Shaping a minibinder against an ArsR-type protein from Tumebacillus

The target was an HTH arsR-type domain-containing protein from Tumebacillus.

Target sequence: MEKKQKKVIDVTLEQSKLLASALRMQIMNLIAETPRTAKQVADLLQKTPGNIHYHMQRLYDADLLELVDTRTVGGVVEKYYLSKGTQFNTQTLAEDSFPISEQLLENRTRVASRMILSAEEAQAFLEEFHGLLHKYEMREVTGDEYVINLFFGKMKAEGEE

Starting minibinder: GERREIEYRIGDILQILIIEQPSERILVVTNYVADYKLGLYNTTTKVYTYDENGELLSIDTTYTFGKLPQ

The two are predicted to dock like this:
Amino acid sequence: MEKKQKKVIDVTLEQSKLLASALRMQIMNLIAETPRTAKQVADLLQKTPGNIHYHMQRLYDADLLELVDTRTVGGVVEKYYLSKGTQFNTQTLAEDSFPISEQLLENRTRVASRMILSAEEAQAFLEEFHGLLHKYEMREVTGDEYVINLFFGKMKAEGEE
Amino acid sequence: GERREIEYRIGDILQILIIEQPSERILVVTNYVADYKLGLYNTTTKVYTYDENGELLSIDTTYTFGKLPQ
Repeated sequence: MEKKQKKVIDVTLEQSKLLASALRMQIMNLIAETPRTAKQVADLLQKTPGNIHYHMQRLYDADLLELVDTRTVGGVVEKYYLSKGTQFNTQTLAEDSFPISEQLLENRTRVASRMILSAEEAQAFLEEFHGLLHKYEMREVTGDEYVINLFFGKMKAEGEE
Repeated sequence: GERREIEYRIGDILQILIIEQPSERILVVTNYVADYKLGLYNTTTKVYTYDENGELLSIDTTYTFGKLPQ
């Protein structure tokens, strides 16, 4: 049996949070077309089986993986998982704010700055900021979830009447 | 509109951050990562939609996975 079918899935905000992780995206990609156990994924990613099992369990509990086979070999249960799709879509509406309420955060840091920039400098700032976010999003993930929102824009002219 | 790319390469990883503004009210940010050791890529695309006053209305996020060509 061969697979060429692309699966597109609309996901909840909670499911989207799980997909916003470099490690979990690697897991999802490795098992998008080939069912694998946590051990097999761990070997491919050169991570511990316990670490991968934790992340795969989270993905499975969130209904992003399908359990497609279970085998018992020498008294050991091996569970084979498959990603439910290869494209996942979500929308966040501004009136609902971003998905994370500020009241869910502890040890909050607030930073404020008012800068005089040319349009070219403002664009460069945004590019650098996206690059900074990506640098940390591409790390091998350990630790706690942190959230950042940025409000960056040109001040409106005074005297709006 | 305007399109900018920022490329980062280390070892077997290629990352491309693509920023496009197809209209005054649409900003598209794409993060493409290719892992040549594993032969895989992933893409995260965020489409920011604004109203005529510049206020954000929505963010549409797409996560895509695939295999790199041989």

Every structure and outcome here came from computer prediction, and none was measured in an experiment.

The first step put arginine in place of the binder's Gln21 and asparagine in place of Asp60. The pair ranked higher than the start and became the running best. Arg21 only grazed the target's Leu126. Position 60 lay in the binder's fifth strand, which paired backbone to backbone with a target strand. There, aspartate had hydrogen-bonded to the target's Gln91, whereas asparagine bonded to Asn89, as did the backbone of the binder's Thr61. A neutral amide, able to both donate and accept hydrogen bonds, may have suited this spot, though neither substitution was tested alone.

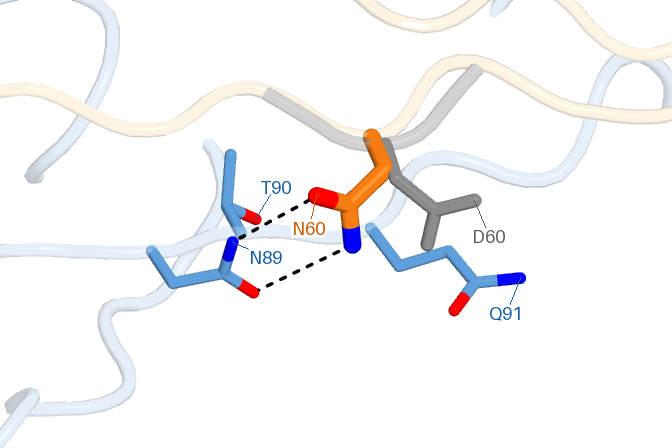
Asparagine replaces Asp60 beside the target's Asn89, Thr90 and Gln91, with the old side chain gray, the new one orange and target residues blue. Dashes in these pictures mark polar contacts in a single prediction; the discussion ignores those that don't recur across predictions.

Next came glutamate in place of Asn60 and asparagine in place of Tyr63. This variant was predicted to bind far worse, and no reliable complex emerged. Tyr63 had packed against the target's Leu19, Met25 and Phe88 and hydrogen-bonded to Ser16. A small polar residue would probably leave that hydrophobic patch uncovered, although position 60 might also have contributed.

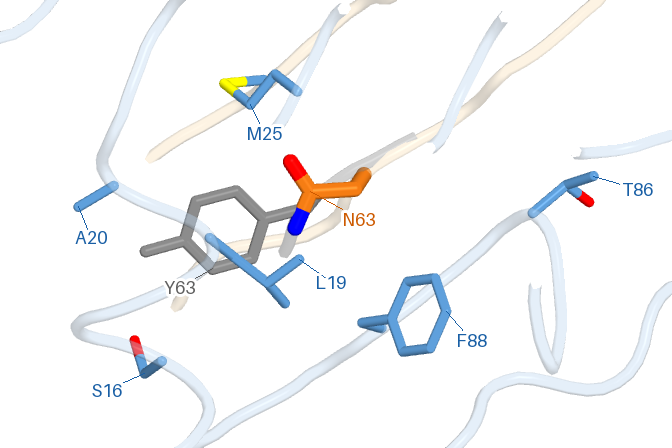
Asparagine replaces Tyr63, overlaid on the earlier design's pose, near the target's Ser16, Leu19, Met25 and Phe88.

With serine in place of Ile59 and histidine in place of Gly66, the design underperformed in silico. Serine kept the backbone pairing with the target's Thr92 but lost isoleucine's packing against Phe98. Histidine gave up glycine's backbone hydrogen bond to the target's Asn29, and the binder's neighbouring Lys67 lost its salt bridge to Glu33. Either end of the strand could have been responsible.

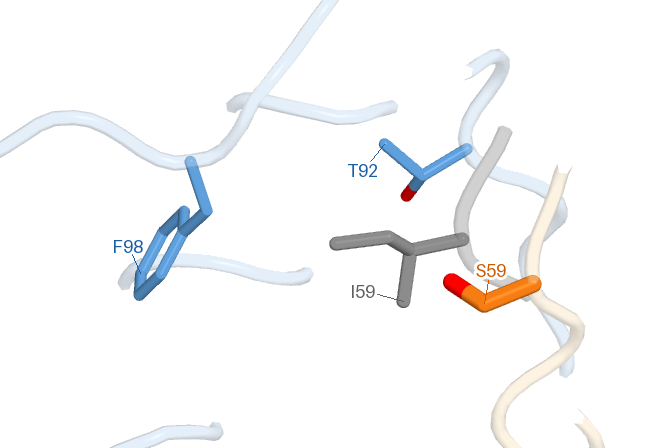
Serine replaces Ile59 beside the target's Thr92 and Phe98.

Tyrosine in place of Leu40, with valine in place of Ile59, left the ranking about where it was. Tyr40, in the fourth strand, lay against the target's Asn29 and Leu30 just as leucine had. Valine, branched and hydrophobic like isoleucine, still reached the target's Phe98. Both substitutions preserved their local contacts, and neither was kept.

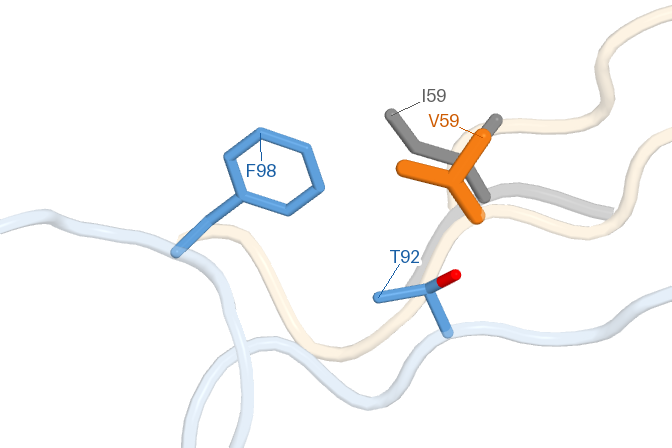
Valine replaces Ile59 next to the target's Thr92 and Phe98.

The following step tried tyrosine in place of Ile6 and glutamine in place of Leu17. Predicted binding hardly moved. In the first strand, Ile6 had packed against the target's Glu127, while tyrosine merely brushed Glu128. In the second strand, leucine and glutamine alike only skimmed the target helix around His130. These side chains seemed to bear little of the load.

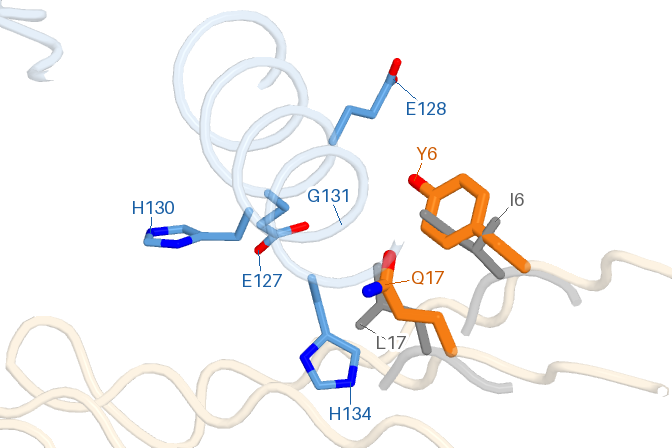
Glutamine replaces Leu17 and tyrosine replaces Ile6, opposite the target's Glu127, Glu128, His130, Gly131 and His134.

Aspartate in place of Leu17 and histidine in place of Ile59 ranked far lower. Asp17 made no lasting contact, and the binder's Arg4 and Ile19 both lost hold of the target's Glu127, perhaps because a new negative charge sat near that acid. His59 kept the backbone pairing but no longer packed against the target's Phe98. The damage could have come from either site.

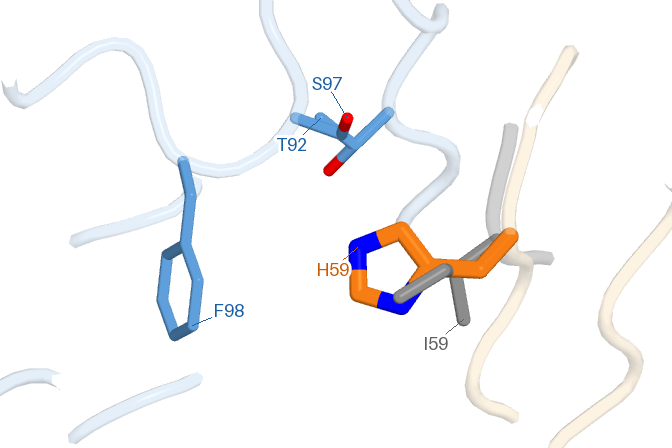
Histidine replaces Ile59 near the target's Thr92, Ser97 and Phe98.

Then came glutamate in place of Ser58, with valine in place of Ile59, a combination predicted to weaken binding. Glutamate retained serine's packing against the target's Leu93 and added packing and a hydrogen bond with Gln91. But this time valine missed Phe98, and the binder's Leu27 and Val29 came away from the target's His130. An extra hydrogen bond did not guarantee a better design.

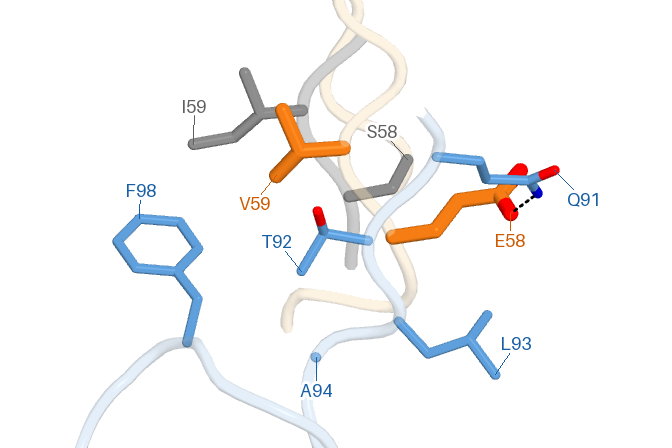
Glutamate replaces Ser58 and valine replaces Ile59 along the target's Gln91, Thr92, Leu93, Ala94 and Phe98.

Lysine in place of Ile6 and asparagine in place of Gln15 made no real difference to the ranking. Lysine dropped isoleucine's contact with the target's Glu127 and formed no salt bridge, despite its complementary charge. The shorter Asn15 lost what had been only a faint touch on the target's His134. Again, this edge of the binder appeared tolerant.

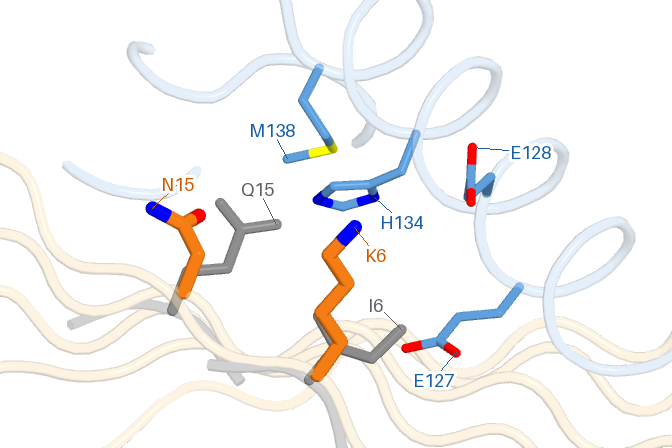
Lysine replaces Ile6 and asparagine replaces Gln15, facing the target's Glu127, Glu128, His134 and Met138.

A variant with alanine in place of Leu27 and glutamine in place of Phe65 underperformed badly in silico. Alanine, in the third strand, lost leucine's packing against the target's His130. Phe65 had nestled among the target's Met25, Met28, Asn29, Thr86 and Phe88. Glutamine hydrogen-bonded to the backbone of Met28 and Gly85 but let go of Met25 and Phe88. Polar bonds were plausibly poor compensation for a buried ring, though alanine's share remained unknown.

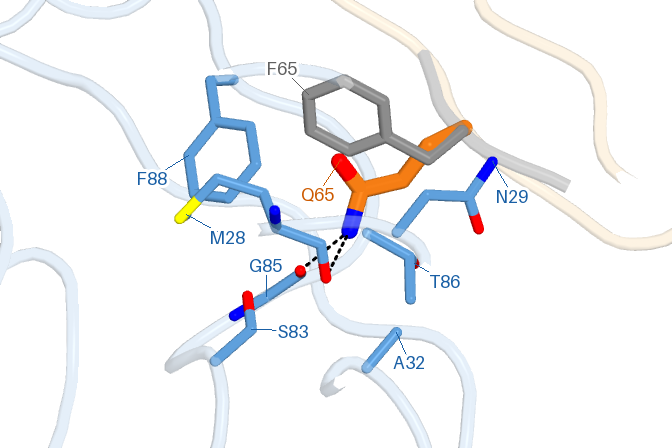
Glutamine replaces Phe65 among the target's Met28, Asn29, Gly85, Thr86 and Phe88.

Phenylalanine in place of Leu27, together with aspartate in place of Tyr63, was predicted to weaken binding severely. The binder found no dependable placement, so the new contacts could not be read. Phe27 may have fitted poorly against the target's His130, but the likelier problem was at position 63. Burying a charge against the target's Leu19, Met25 and Phe88 would be costly, and this was another large drop accompanying the loss of that ring.

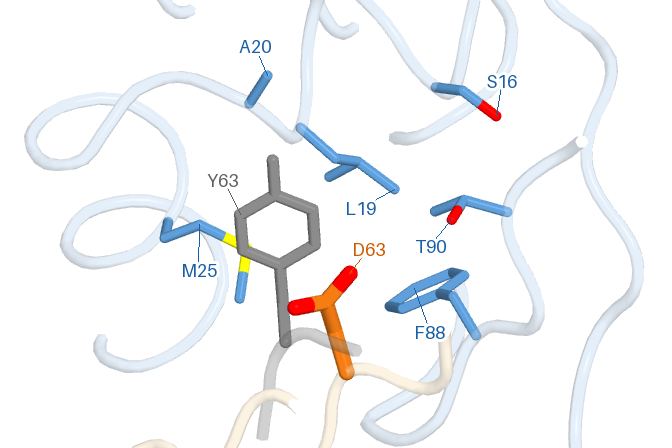
Aspartate replaces Tyr63 near the target's Ser16, Leu19, Ala20, Met25, Phe88 and Thr90.

The next step had phenylalanine in place of Leu57 and valine in place of Asn60. It ranked much lower. Phe57 maintained the backbone pairing with the target's Ala94. Valine rested against Gln91, but its side chain could not hydrogen-bond to Asn89. Between them, the binder's Ser58 and Ile59 lost their packing against the target's Leu93 and Phe98, suggesting that this stretch of strand sat less snugly.

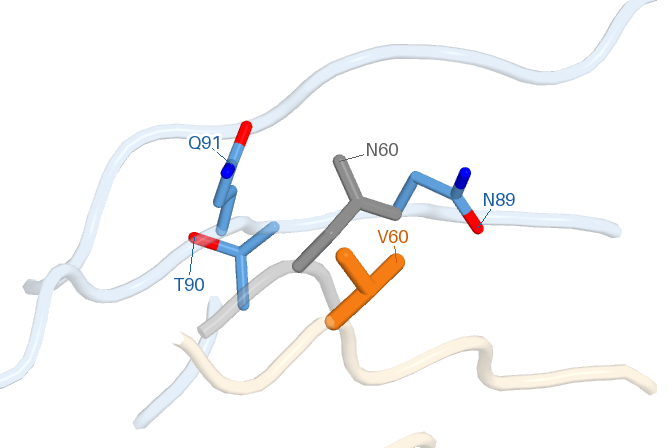
Valine replaces Asn60 beside the target's Asn89, Thr90 and Gln91.

With tyrosine in place of Leu17 and isoleucine in place of Leu27, the design was predicted to bind worse. The larger Tyr17 gained nothing, only brushing the target's Gly131. Ile27 lacked leucine's contact with His130, and farther off the binder's Ile59 slipped from the target's Phe98. These modest changes did not point to a clear cause.

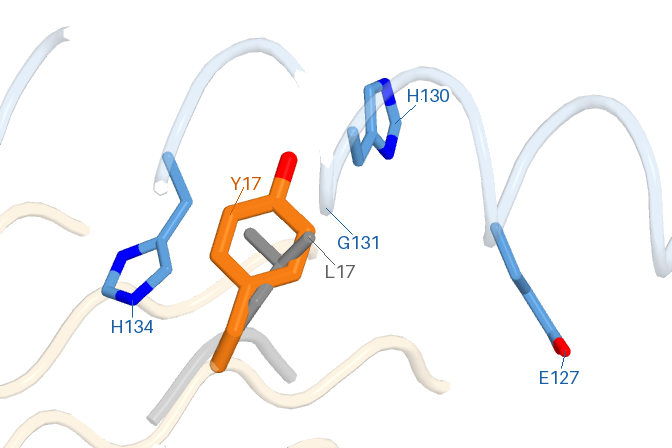
Tyrosine replaces Leu17 opposite the target's Glu127, His130, Gly131 and His134.

Tryptophan in place of Leu38 and glutamate in place of Phe65 ranked far below the running best, and yielded no trustworthy complex. Leu38, in a loop, had only light contact with the target's Gln26, Leu44 and Leu45. Phe65 had been well packed, so a charge among the target's Met25, Met28 and Phe88 was the stronger suspect, consistent with the glutamine result. A clash from tryptophan could not be excluded.

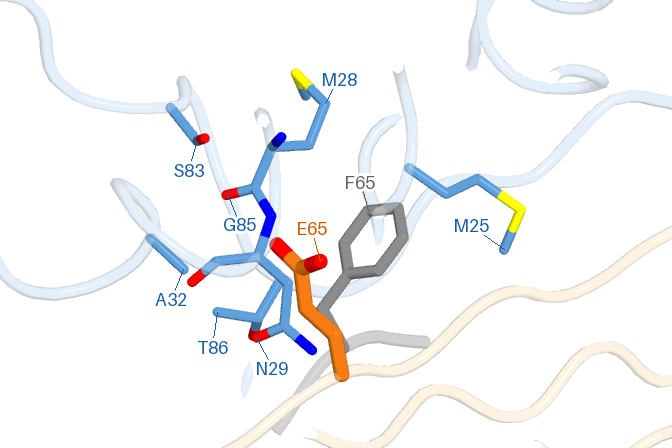
Glutamate replaces Phe65, overlaid on the earlier design's pose, near the target's Met25, Met28, Asn29 and Thr86.

Glutamine in place of Arg4 and glutamine in place of Asn31 performed about as well as the running best in silico. Position 4 lost its salt bridge to the target's Glu127, while position 31, in the third strand, shifted its packing from His134 to Met138. The salt bridge looked dispensable, unless the other change offset its loss. The binder's Ile59 also left the target's Phe98, so losing that contact did not always carry a penalty.

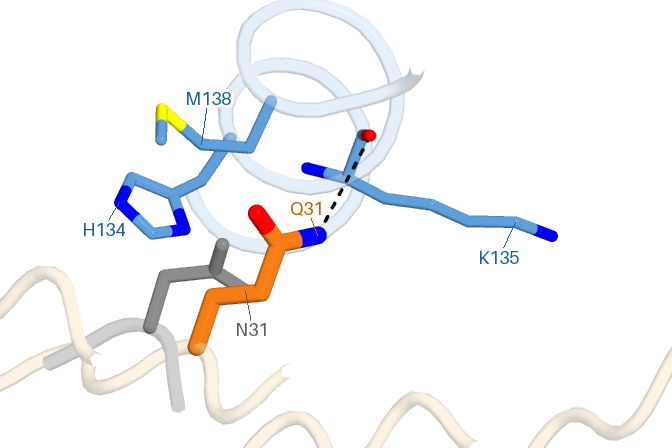
Glutamine replaces Asn31 near the target's His134, Lys135 and Met138.

Aspartate in place of Asn31 and arginine in place of Asn42 were together predicted to strengthen binding, and this became the running best. In the fourth strand, Asn42 had packed only against the target's Met25. The longer arginine kept that contact and reached Asn29, packing against it and forming a hydrogen bond. Asp31 looked less helpful, since it left the target's His134 and sat near the like-charged Glu137. Arginine was the more plausible source of the gain, although the binder's Ile13 and Gln15 also picked up packing against the target's Met138.

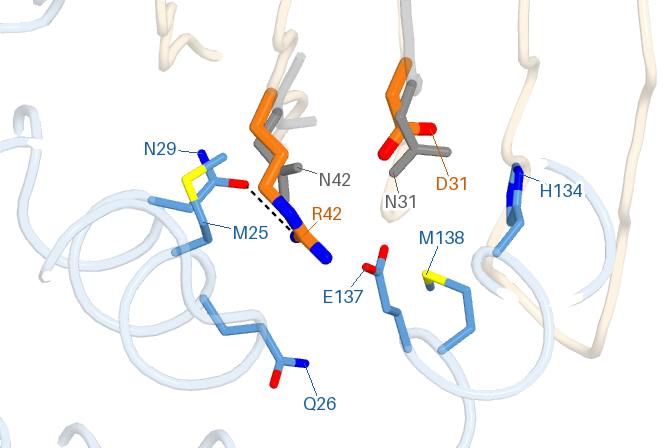
Arginine replaces Asn42 and aspartate replaces Asn31, shown with the target's Met25, Gln26, Asn29, His134, Glu137 and Met138.

Next were valine in place of Thr44 and phenylalanine in place of Tyr63. The pair outperformed the running best in silico and took its place. Thr44, in the fourth strand, had only grazed the target's Met25, whereas valine packed against it. Tyr63 had by then no hydrogen bond to the target's Ser16. Phenylalanine preserved the contacts with Leu19, Met25 and Phe88 and added packing against Ser16 and Ala20. Each substitution removed a hydroxyl beside a hydrophobic surface, which probably improved the fit, though their contributions could not be separated.

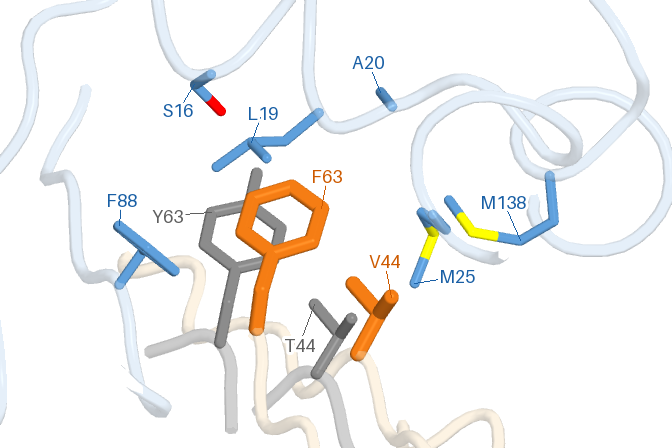
Phenylalanine replaces Tyr63 and valine replaces Thr44, shown with the target's Ser16, Leu19, Ala20, Met25 and Phe88.

Phenylalanine in place of Leu56, with isoleucine in place of Thr64, ranked about level. From the loop before the fifth strand, Phe56 kept leucine's contact with the target's Ala94 and added Ser97. Ile64 still packed against the target's Gln87 but lost threonine's hydrogen bond to it. The binder's Asn60 switched its bond from the target's Asn89 to Gln91, so that particular pairing seemed not to be essential.

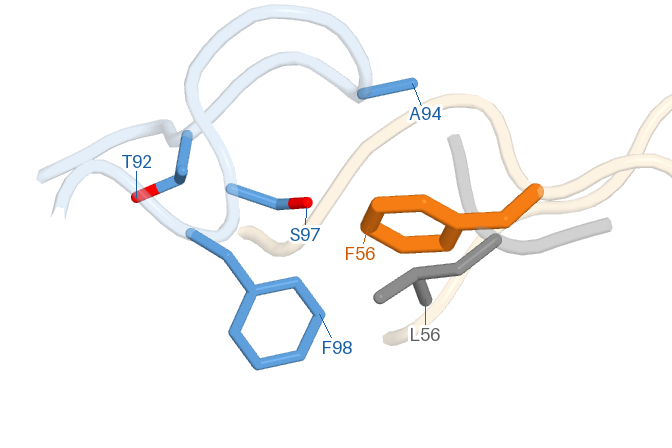
Phenylalanine replaces Leu56 near the target's Thr92, Ala94, Ser97 and Phe98.

Another step combined phenylalanine in place of Leu56 with arginine in place of Gly66. Predicted binding was essentially unchanged. Phe56 again reached the target's Ser97. Where glycine had made only glancing contact, Arg66 formed a salt bridge to the target's Glu33, a backbone hydrogen bond to Asn29 and packing against Thr86. Meanwhile the binder's Ile59 lost the target's Phe98, and Asn60 and Thr61 lost their bonds to Asn89, so gains and losses may have cancelled.

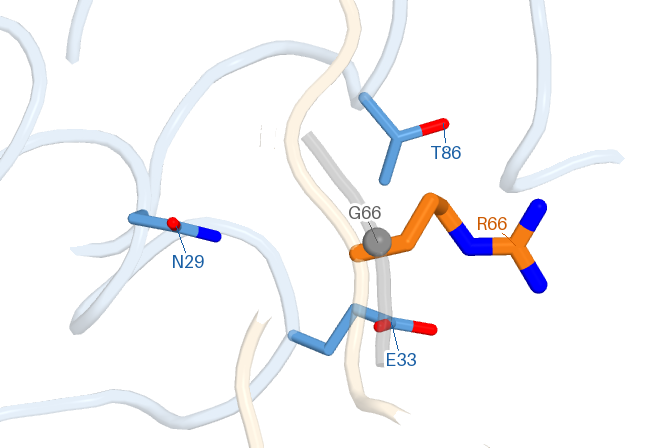
Arginine replaces Gly66 beside the target's Asn29, Glu33 and Thr86.

Arginine in place of Leu27 and arginine in place of Lys37 ranked lower. Arg27 exchanged a faint contact with the target's His130 for one with Leu126. In a loop, Lys37 had skimmed the target's Gln46, while arginine hydrogen-bonded to the backbone of Leu44. The fifth strand lost contacts with the target's Phe98 and Asn89, but the same losses had just been tolerated, so the contacts left this decline unexplained.

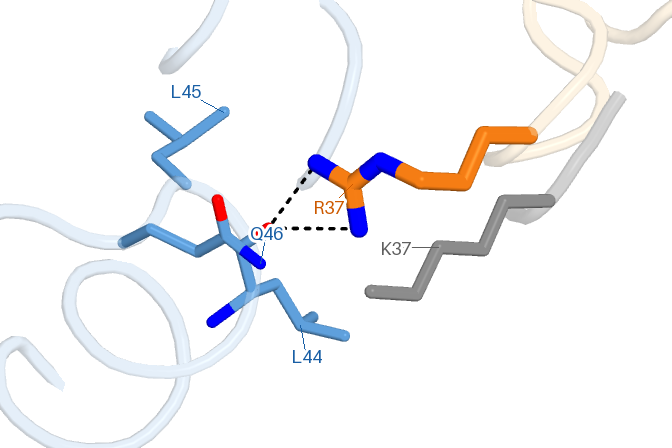
Arginine replaces Lys37 near the target's Leu44, Leu45 and Gln46.

The best design overall was therefore the one that had gained Val44 and Phe63, on top of Arg21, Asn60, Asp31 and Arg42. It ranked far higher than the start, and its interface was predicted with confidence.

Final minibinder: GERREIEYRIGDILQILIIERPSERILVVTDYVADYKLGLYRTVTKVYTYDENGELLSINTTFTFGKLPQ

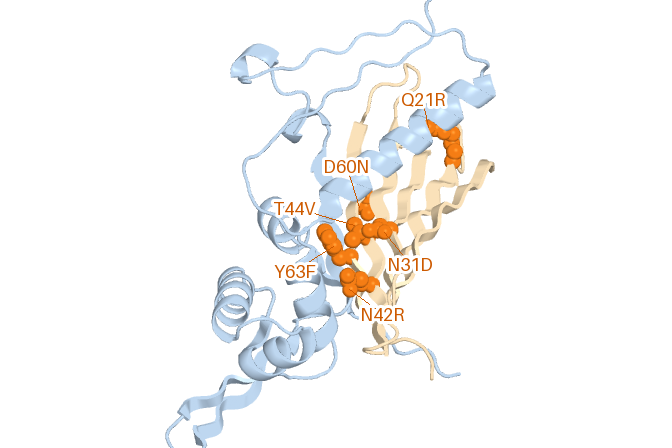
The whole final complex is shown with the target pale blue, the binder pale orange and the side chains that differ from the start as orange spheres.

What did this target want from a binder? The predictions favored a strand, binder residues 57 to 65, paired with the target's backbone from Thr86 to Ala94. They favored aromatic rings at binder positions 63 and 65, covering the target's Leu19, Met25, Met28 and Phe88, with phenylalanine at both in the best design. Isoleucine at 59, facing the target's Phe98, and a neutral amide at 60, facing Asn89, were the preferred choices along that strand.

On the neighbouring binder strand, the predictions favored a long, hydrogen-bonding arginine at 42 reaching the target's Asn29, and a small hydrophobic valine at 44 against Met25. Binder positions 4, 6 and 15 appeared forgiving, whereas every variant that replaced Leu27 ranked lower, for reasons that stayed unclear.

Because substitutions always came in pairs, these preferences remained inferences. The predictions argued most strongly against small polar or charged residues at binder positions 63 and 65, and also against polar residues at 59. Added hydrogen bonds and salt bridges were no dependable route to a higher rank, and the predictions favored keeping the hydrophobic patch around the target's Met25 and Phe88 covered.